# Designing a nanobody against a KaiB domain

The surface this nanobody covers lies on a KaiB domain-containing protein from Cyanobacteriota. It consists mostly of loops, with a hydrophobic stretch flanked by a short helix on one side and a strand on the other.

Target sequence: MGKDWQFEVYFLPDSRYGGRGMLQELRKLLQQRLGENYELMEIDVGAAPEQAEANRVVAIPTLIRRRPLPECRYLGAIDAAKLDCLLELPTQELQ

Starting nanobody: QVQLVEYGGGSVQAGGYLRLSCVASGSNFIILSLGWYRQAPGKERELVASITFLGRTKYADSVKGRFTISRDNAKNTVYLQMNSLKPEDTAVYYCAAASYGERTYDYWGQGTQVTVSS

Co-folded model of the target and the binder:
Amino acid sequence: MGKDWQFEVYFLPDSRYGGRGMLQELRKLLQQRLGENYELMEIDVGAAPEQAEANRVVAIPTLIRRRPLPECRYLGAIDAAKLDCLLELPTQELQ
Amino acid sequence: QVQLVEYGGGSVQAGGYLRLSCVASGSNFIILSLGWYRQAPGKERELVASITFLGRTKYADSVKGRFTISRDNAKNTVYLQMNSLKPEDTAVYYCAAASYGERTYDYWGQGTQVTVSS
Repeated sequence: MGKDWQFEVYFLPDSRYGGRGMLQELRKLLQQRLGENYELMEIDVGAAPEQAEANRVVAIPTLIRRRPLPECRYLGAIDAAKLDCLLELPTQELQ
Repeated sequence: QVQLVEYGGGSVQAGGYLRLSCVASGSNFIILSLGWYRQAPGKERELVASITFLGRTKYADSVKGRFTISRDNAKNTVYLQMNSLKPEDTAVYYCAAASYGERTYDYWGQGTQVTVSS
């Protein structure tokens, strides 16, 4: 059974605003809000620059909600308030 | 959501100098690539200089040796030091932020006028 929520986070491991600490907090916040009903793909921009370019990532960190549709993104340090805003954005209902 | 604001434009005599700065709003992120473009009346917008997060630079041939781009990653600020200015440098100068790889610039400032009198 697929996950209802799918995210990508673009980061640099040693960056001041989008490194390993931010990833740890993001994983914790997602688990608290969505349980096991999410997937998070973590993309290191230094290791995968072509993927960051293909998705027009301009800054780190960037969090993209791929599912549910429509897709949306947030640029900047991710905390509980910012994640909650992203989770509350309109979603496309199934017919 | 990236807002860019240019500073430092103005009027100067030929042979003079100016220093432009561009500040990205928001302190919670680092812009991967920043650059300066310019547009003179009746001409297309052209790249002047760009710089990546890691410090790699590019310059238009017309400004090499005269202009220097630099950045402060902690402040998301890019600078353009313009020396030995010529009337041909007269243009509106725009700051832009790009995706990694510098292929396209997705965010633009409002521009700042630079006028060089002979």

All structures and binding outcomes here are computed, not measured. Numbering is sequential along each chain and follows no antibody scheme. Substitutions are always in the nanobody, and each design is compared with the reference, the best design so far.

## The CDR2 edge and the target's helix

Q: In CDR2, L54 has no lasting contact with the target. Is there any binding benefit from L54F?

A: Yes, a predicted benefit, and this design becomes the reference. F54 only grazes the target's L12. A larger side chain may cover this hydrophobic edge better, though so little contact is a thin explanation.

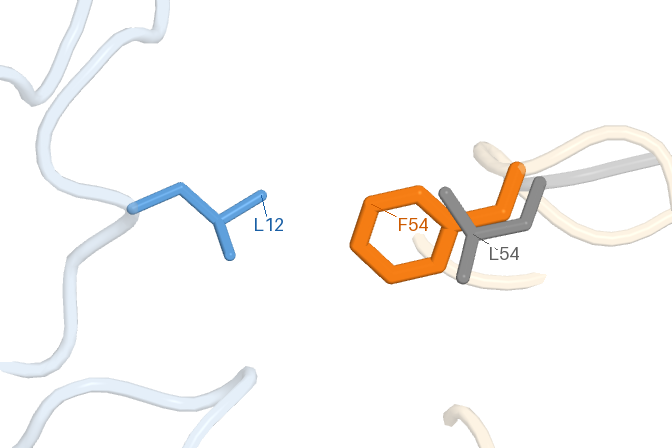
L54F beside the target's L12, with the old side chain in gray, the new one in orange and target residues in blue. Here and below, any dashes link polar atoms that lie close in one sampled model; the description keeps to bonds found in a majority of the models.

Q: S99 in CDR3 hydrogen-bonds to E53 on the target's helix. Does S99A raise, lower or preserve binding?

A: It lowers predicted binding, so S99 stays. Alanine rests against the target's R56 but has no hydroxyl to offer E53, and the backbone bond from the nanobody's G101 to E53 also disappears. The serine probably helps hold CDR3 against the helix.

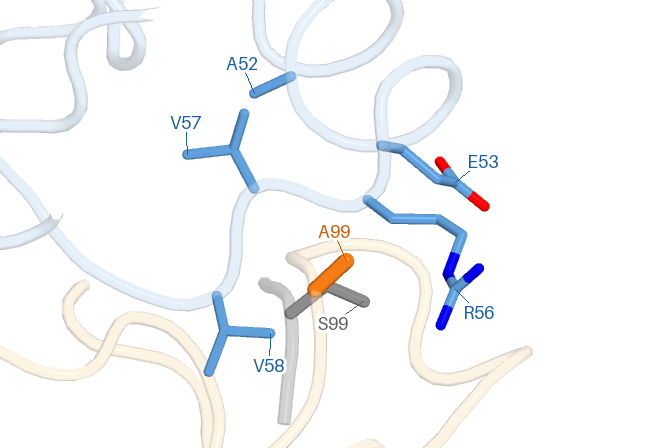
S99A with the target's E53, R56 and V58.

Q: E102 in CDR3 brushes the target's E53. Which binds more strongly, E102P or the reference?

A: The reference, by a wide predicted margin. P102 makes no lasting contact, S99 and G101 lose their bonds to the target's E53, and T104 leaves the target's R56. Proline restricts the backbone and lacks an amide hydrogen, so it likely distorts the loop.

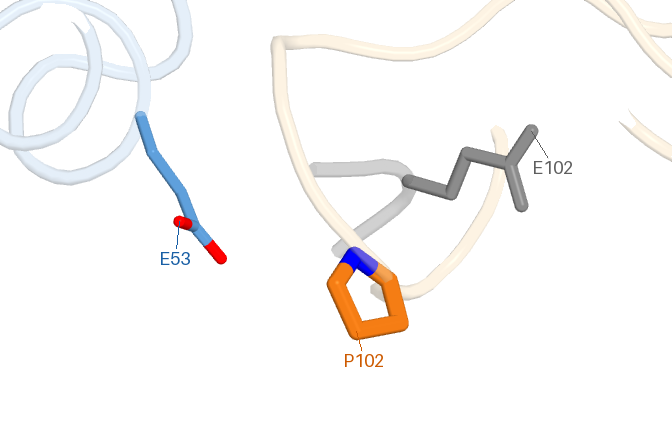
E102P near the target's E53.

## The hydrophobic stretch and its borders

Q: L32 in CDR1 lies against the target's V45, V57, V58 and I60 and shares a backbone hydrogen bond with V58, which A98 in CDR3 grazes. In what direction, if any, would L32T with A98G move binding?

A: Downward, in the prediction, and the pair is dropped. T32 keeps the backbone bond and adds another hydrogen bond to the target's V58, but loses V45 and V57. G98 still grazes V58. A short, polar threonine may fill this greasy site poorly, although the two effects are not separated.

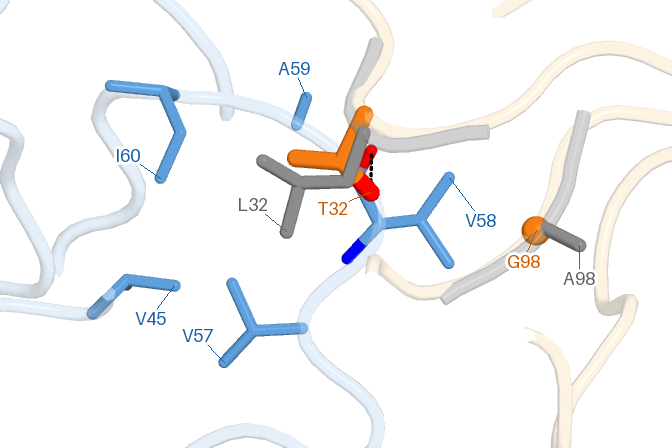
L32T and A98G with the target's V45, V57, V58 and I60.

Q: I30 in CDR1 touches the target's Y17 and I60, F53 in CDR2 touches its L12, and G101 in CDR3 bonds through the backbone to its E53. Do I30L, F53V and G101H together bring any benefit?

A: Yes, a predicted one, and all three enter the reference. L30 keeps its contact and backbone bond with the target's I60 but leaves Y17, while V53 still reaches L12. H101 retains the bond and also leans on the target's P49 and E53. Nearby, F54 gains the target's G46, and Y100 gains a backbone bond to E53. The fit may be closer overall, but no single substitution can take the credit.

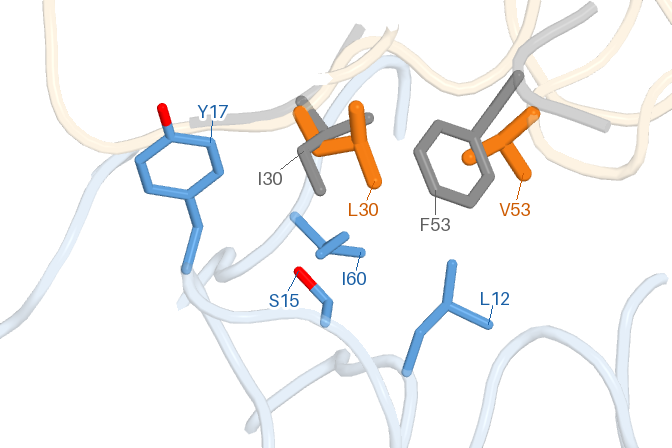
I30L and F53V with the target's L12, Y17 and I60.

Q: F54 now rests on the target's L12 and G46, and S99 bonds to its E53. Does F54L with S99R raise, lower or preserve binding?

A: It lowers predicted binding sharply, and the reference stands. The model cannot place this nanobody reliably, so there are no new contacts to read. F54L undoes an earlier gain, and arginine, despite its complementary charge, may be too long for the serine's place.

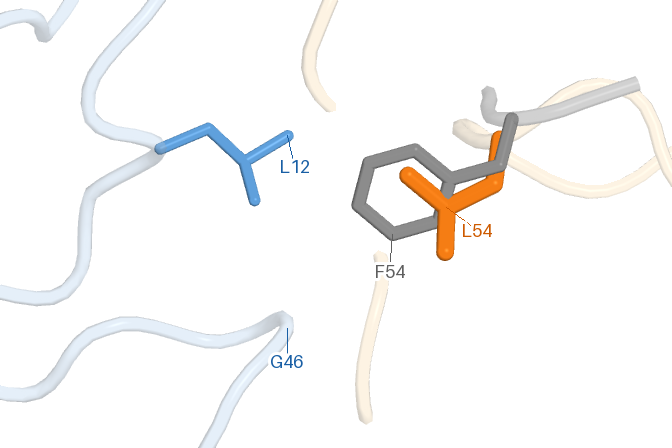
F54L near the target's L12 and G46, with the variant laid onto the earlier design's pose.

Q: L32 sits on the hydrophobic stretch, and R103 in CDR3 lies against the target's E53 with a backbone bond to it. Which binds more strongly, L32F with R103H or the reference?

A: The reference is predicted to be far stronger. F32 keeps the leucine's contacts and adds the target's A59, and H103 hydrogen-bonds to E53. However, CDR2 loses the target's L12 and G46, and D106 loses its V58. The ring may wedge the surfaces apart, or the mostly neutral histidine may suit the acidic helix less well than arginine.

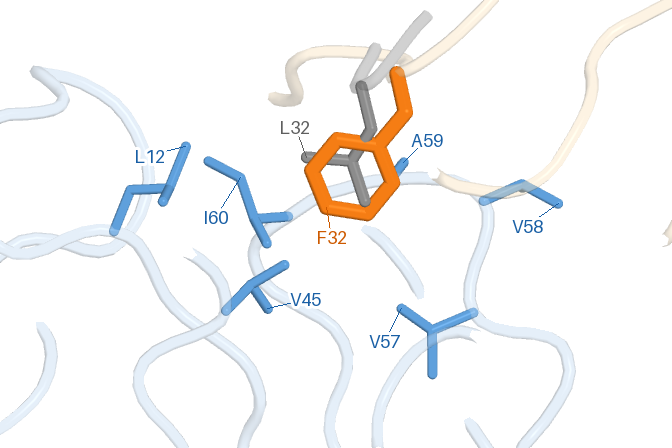
L32F with the target's L12, V45, V58 and I60.

## Where CDR3 and CDR1 meet the target

Q: H101 leans on the target's P49 and E53 and bonds to E53 through its backbone. Which way, if at all, would H101G move binding?

A: Neither way: predicted binding stays about level, and the reference keeps H101. Glycine loses the side-chain contacts but preserves the backbone bond, although Y100 loses its own bond to the target's E53. The ring seems dispensable, which points to I30L, F53V or both as the source of the earlier gain.

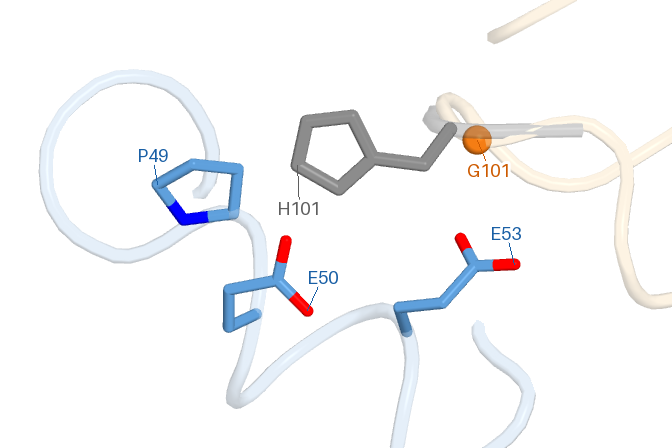
H101G with the target's P49, E50 and E53.

Q: N28 in CDR1 touches the target's A77 and shares a backbone hydrogen bond with it. Is anything gained from N28Q?

A: No predicted benefit and no harm, so N28 stays. Glutamine keeps both interactions and also reaches the target's Y17. The backbone bond, which either residue can supply, may matter more than the extra reach.

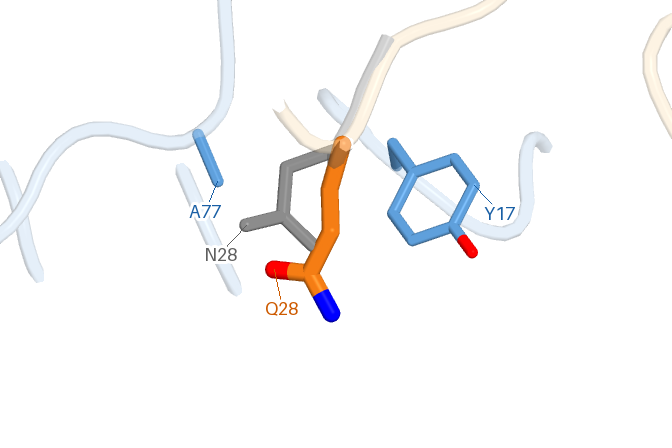
N28Q with the target's Y17 and A77.

Q: L32 covers the hydrophobic stretch, S99 bonds to the target's E53, and Y100 lies against its V45 and P49. Do L32G, S99G and Y100I together raise, lower or preserve binding?

A: They lower it greatly in the prediction and are discarded. No dependable complex emerges. Removing a leucine side chain, a hydroxyl and an aromatic ring at once probably strips too much from the interface, though their shares are unknown.

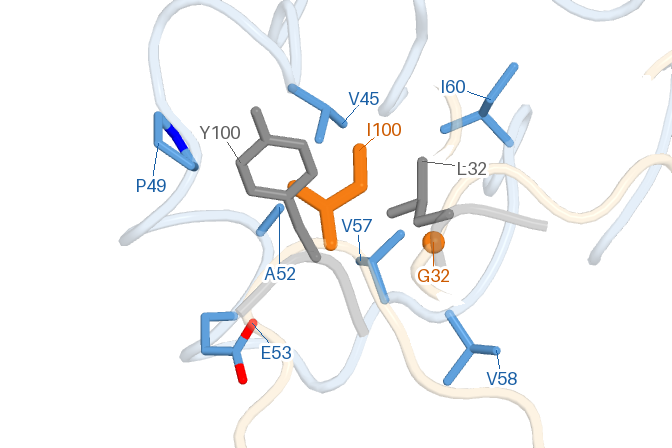
L32G and Y100I with the target's V45, P49, E53 and V58, the variant laid onto the earlier design's pose.

Q: F29 in CDR1 rests on the target's A59 and L75, while R103 meets its E53. Which binds more strongly, F29R with R103S or the reference?

A: The reference, which is predicted to be much stronger. The variant's position on the target is uncertain. It brings a charge to a hydrophobic patch and removes one from beside the acidic helix, and either could be costly.

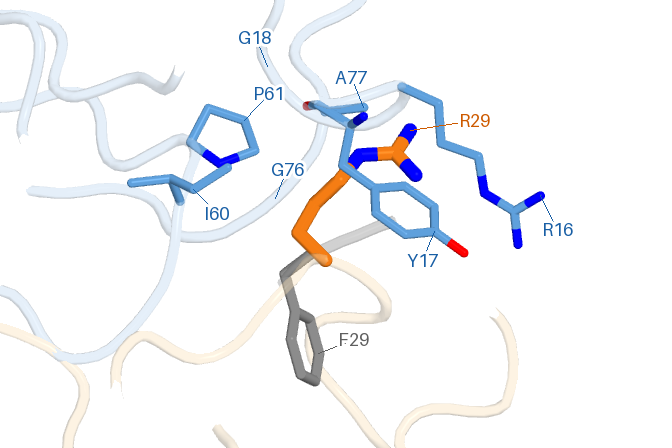
F29R with the target's Y17, I60, G76 and A77, the variant laid onto the earlier design's pose.

Q: In CDR1, N28 and L30 make backbone bonds to the target's A77 and I60, and I31 skims its V58 and A59. In what direction, if any, would N28V, L30W and I31W move binding?

A: Steeply downward, by prediction, so none is kept. The model finds no trustworthy arrangement. Adjacent tryptophans may crowd a loop that must lie close enough to pair backbones, although the valine could also contribute.

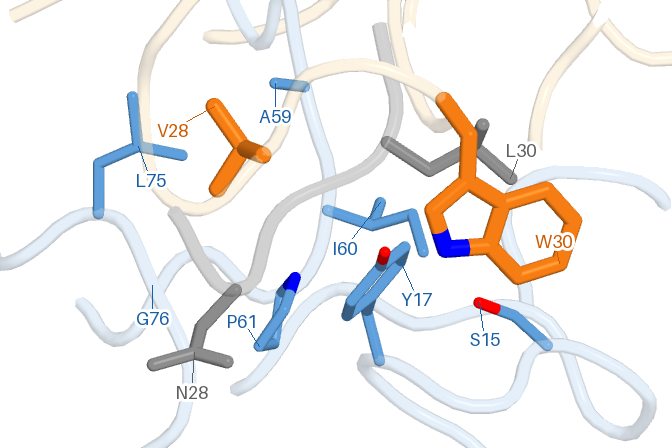
L30W and N28V with the target's Y17, I60 and L75, the variant laid onto the earlier design's pose.

## The patch at the target's L12 and G46

Q: F54 covers the target's L12 and G46, H101 meets its P49 and E53, and E102 brushes E53. Is there any benefit from F54L, H101G and E102G together?

A: None. The set is a predicted liability and is dropped. L54 falls out of contact, G101 keeps its backbone bond, and G102 still brushes the target's E53. Since H101G alone is neutral and phenylalanine has already beaten leucine, F54L is a likely cause. Adjacent glycines might also loosen CDR3.

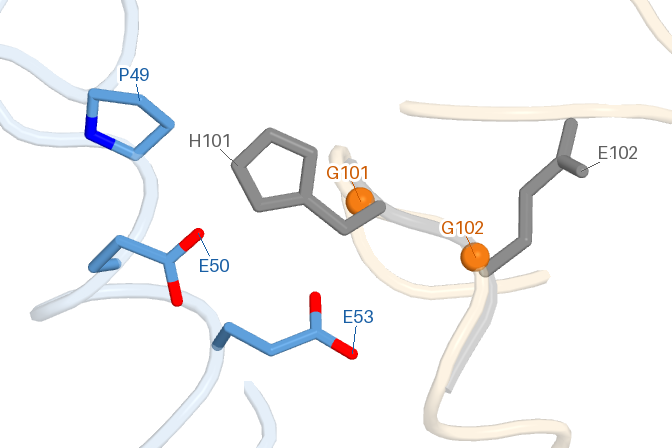
H101G and E102G with the target's P49, E50 and E53.

Q: F54 sits on the same patch, and A97 in CDR3 grazes the target's V58. Does F54D with A97H raise, lower or preserve binding?

A: It lowers predicted binding a great deal, leaving the reference unchanged. D54 loses the target's L12 and only skims G46, while H97 presses on V58. E102 gains a salt bridge to the target's R56, but N28 and S99 lose their hydrogen bonds to A77 and E53. Aspartate may suit the nonpolar patch badly, and histidine may crowd the base of CDR3.

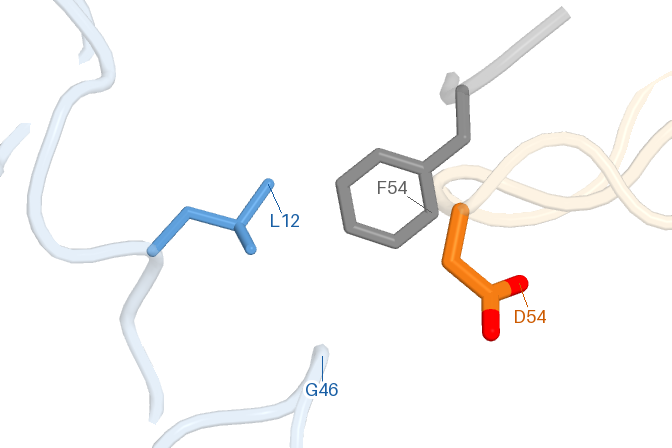
F54D with the target's L12 and G46.

Q: F54 touches the target's L12 and G46, and A98 grazes its V58. Which binds more strongly, F54M with A98G or the reference?

A: The variant appears stronger in the prediction and becomes the reference. M54 has no lasting contact and G98 still only grazes the target's V58, so their own contacts do not explain the gain. Elsewhere, L30, L32 and S99 gain packing with the target's Y17, A59 and E53 respectively, while F29, V53 and Y100 lose A59, L12 and P49. The loops may settle differently. This result also makes L32T the likelier cause of the earlier loss involving A98G.

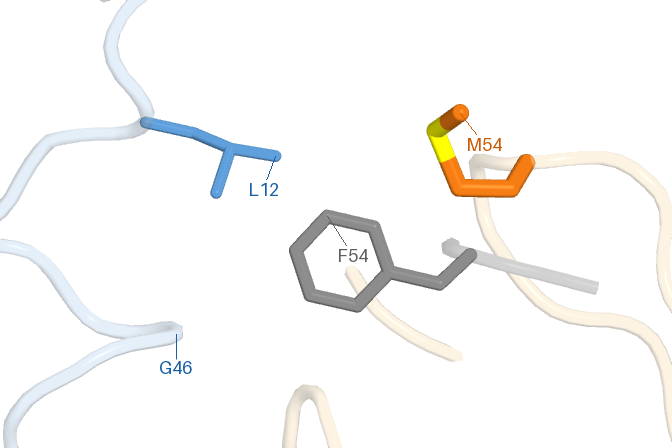
F54M with the target's L12 and G46.

## Around the target's V58 and I60

Q: G98 makes only glancing contact with the target's V58. In what direction, if any, would G98P move binding?

A: Far downward, in the prediction, so G98 stays. P98 makes no lasting contact, the nanobody shifts, and neighboring S99 loses both its bond and its packing with the target's E53. Proline probably forbids a backbone shape that alanine and glycine allow.

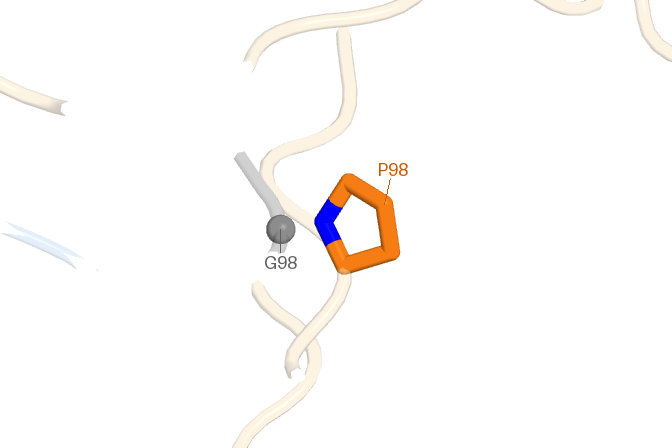
G98P, with the old binder laid onto the new pose and no target residue close enough to draw.

Q: L32 now touches the target's L12, V45, V58, A59 and I60. Is there any binding benefit from L32W?

A: None. It is a large predicted liability and is not kept. W32 retains the backbone bond to the target's V58 but trades L12 and A59 for P49, A52 and E53. The nanobody shifts, L30 loses its packing on the target's I60, and S99 leaves E53. Tryptophan seems too bulky, reaching the helix at its neighbors' expense.

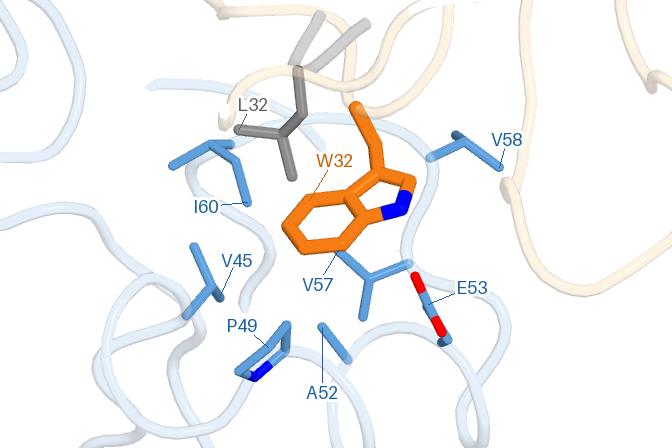
L32W with the target's V45, P49, E53, V58 and I60.

Q: L30 lies against the target's Y17 and I60, and Y107 in CDR3 against its R56 and V58. Does L30N with Y107T raise, lower or preserve binding?

A: It lowers predicted binding markedly, and the reference stands. N30 keeps the target's Y17 and the backbone bond to I60, but no longer packs against I60. T107 loses R56 and only skims V58. Both substitutions reduce cover of the hydrophobic stretch, a plausible shared cause.

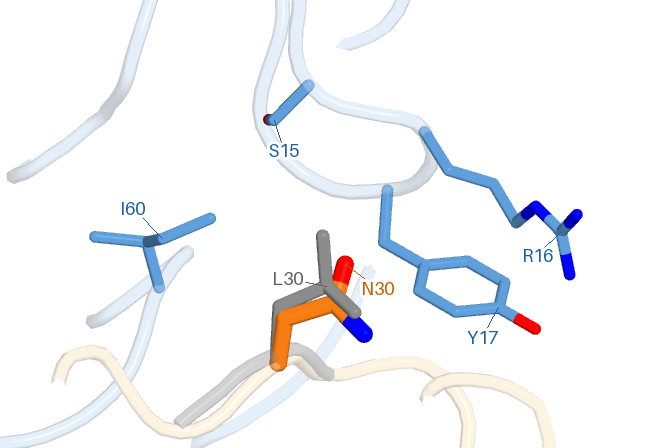
L30N with the target's R16, Y17 and I60.

## What this surface wants

The best design overall carries I30L, F53V, L54M, A98G and G101H. It is predicted to bind far better than the starting nanobody, with a confidently modelled interface.

Final nanobody: QVQLVEYGGGSVQAGGYLRLSCVASGSNFLILSLGWYRQAPGKERELVASITVMGRTKYADSVKGRFTISRDNAKNTVYLQMNSLKPEDTAVYYCAAGSYHERTYDYWGQGTQVTVSS

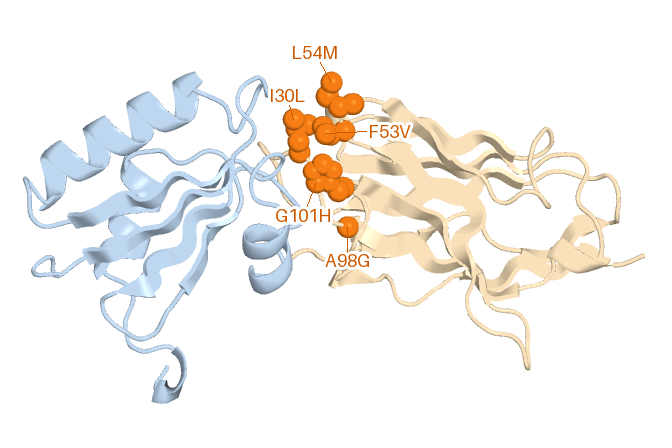
The whole final complex, with the target in pale blue, the binder in pale orange and side chains that differ from the start as orange spheres.

The predictions favor a CDR1 that pairs its backbone with the target: position 28 with A77, 30 with I60 and 32 with V58. Asparagine and glutamine serve equally at 28, while hydrophobic residues at 29 and 30 cover the target's L75, Y17 and I60. Leucine is favored at 32, where every design with a smaller or aromatic residue fares worse, although only tryptophan is tested alone.

On the helix side, the predictions favor a small hydrogen-bond donor, S99, facing the target's E53. The best design also keeps R103, salt-bridged to the target's E50 and E53, and tyrosines at 100 and 107 over its V45 and V58. These three are only changed alongside other residues, so their individual value is less certain.

Position 101 accepts histidine or glycine, and 98 accepts alanine or glycine. At 54, phenylalanine is favored over leucine, and methionine does better still when paired with G98.

The predictions argue against proline at 98 or 102, extra bulk in CDR1, and polar or charged replacements on the hydrophobic patches. An added contact seems worth little if it costs the CDR1 backbone pairing or the hold on the target's E53.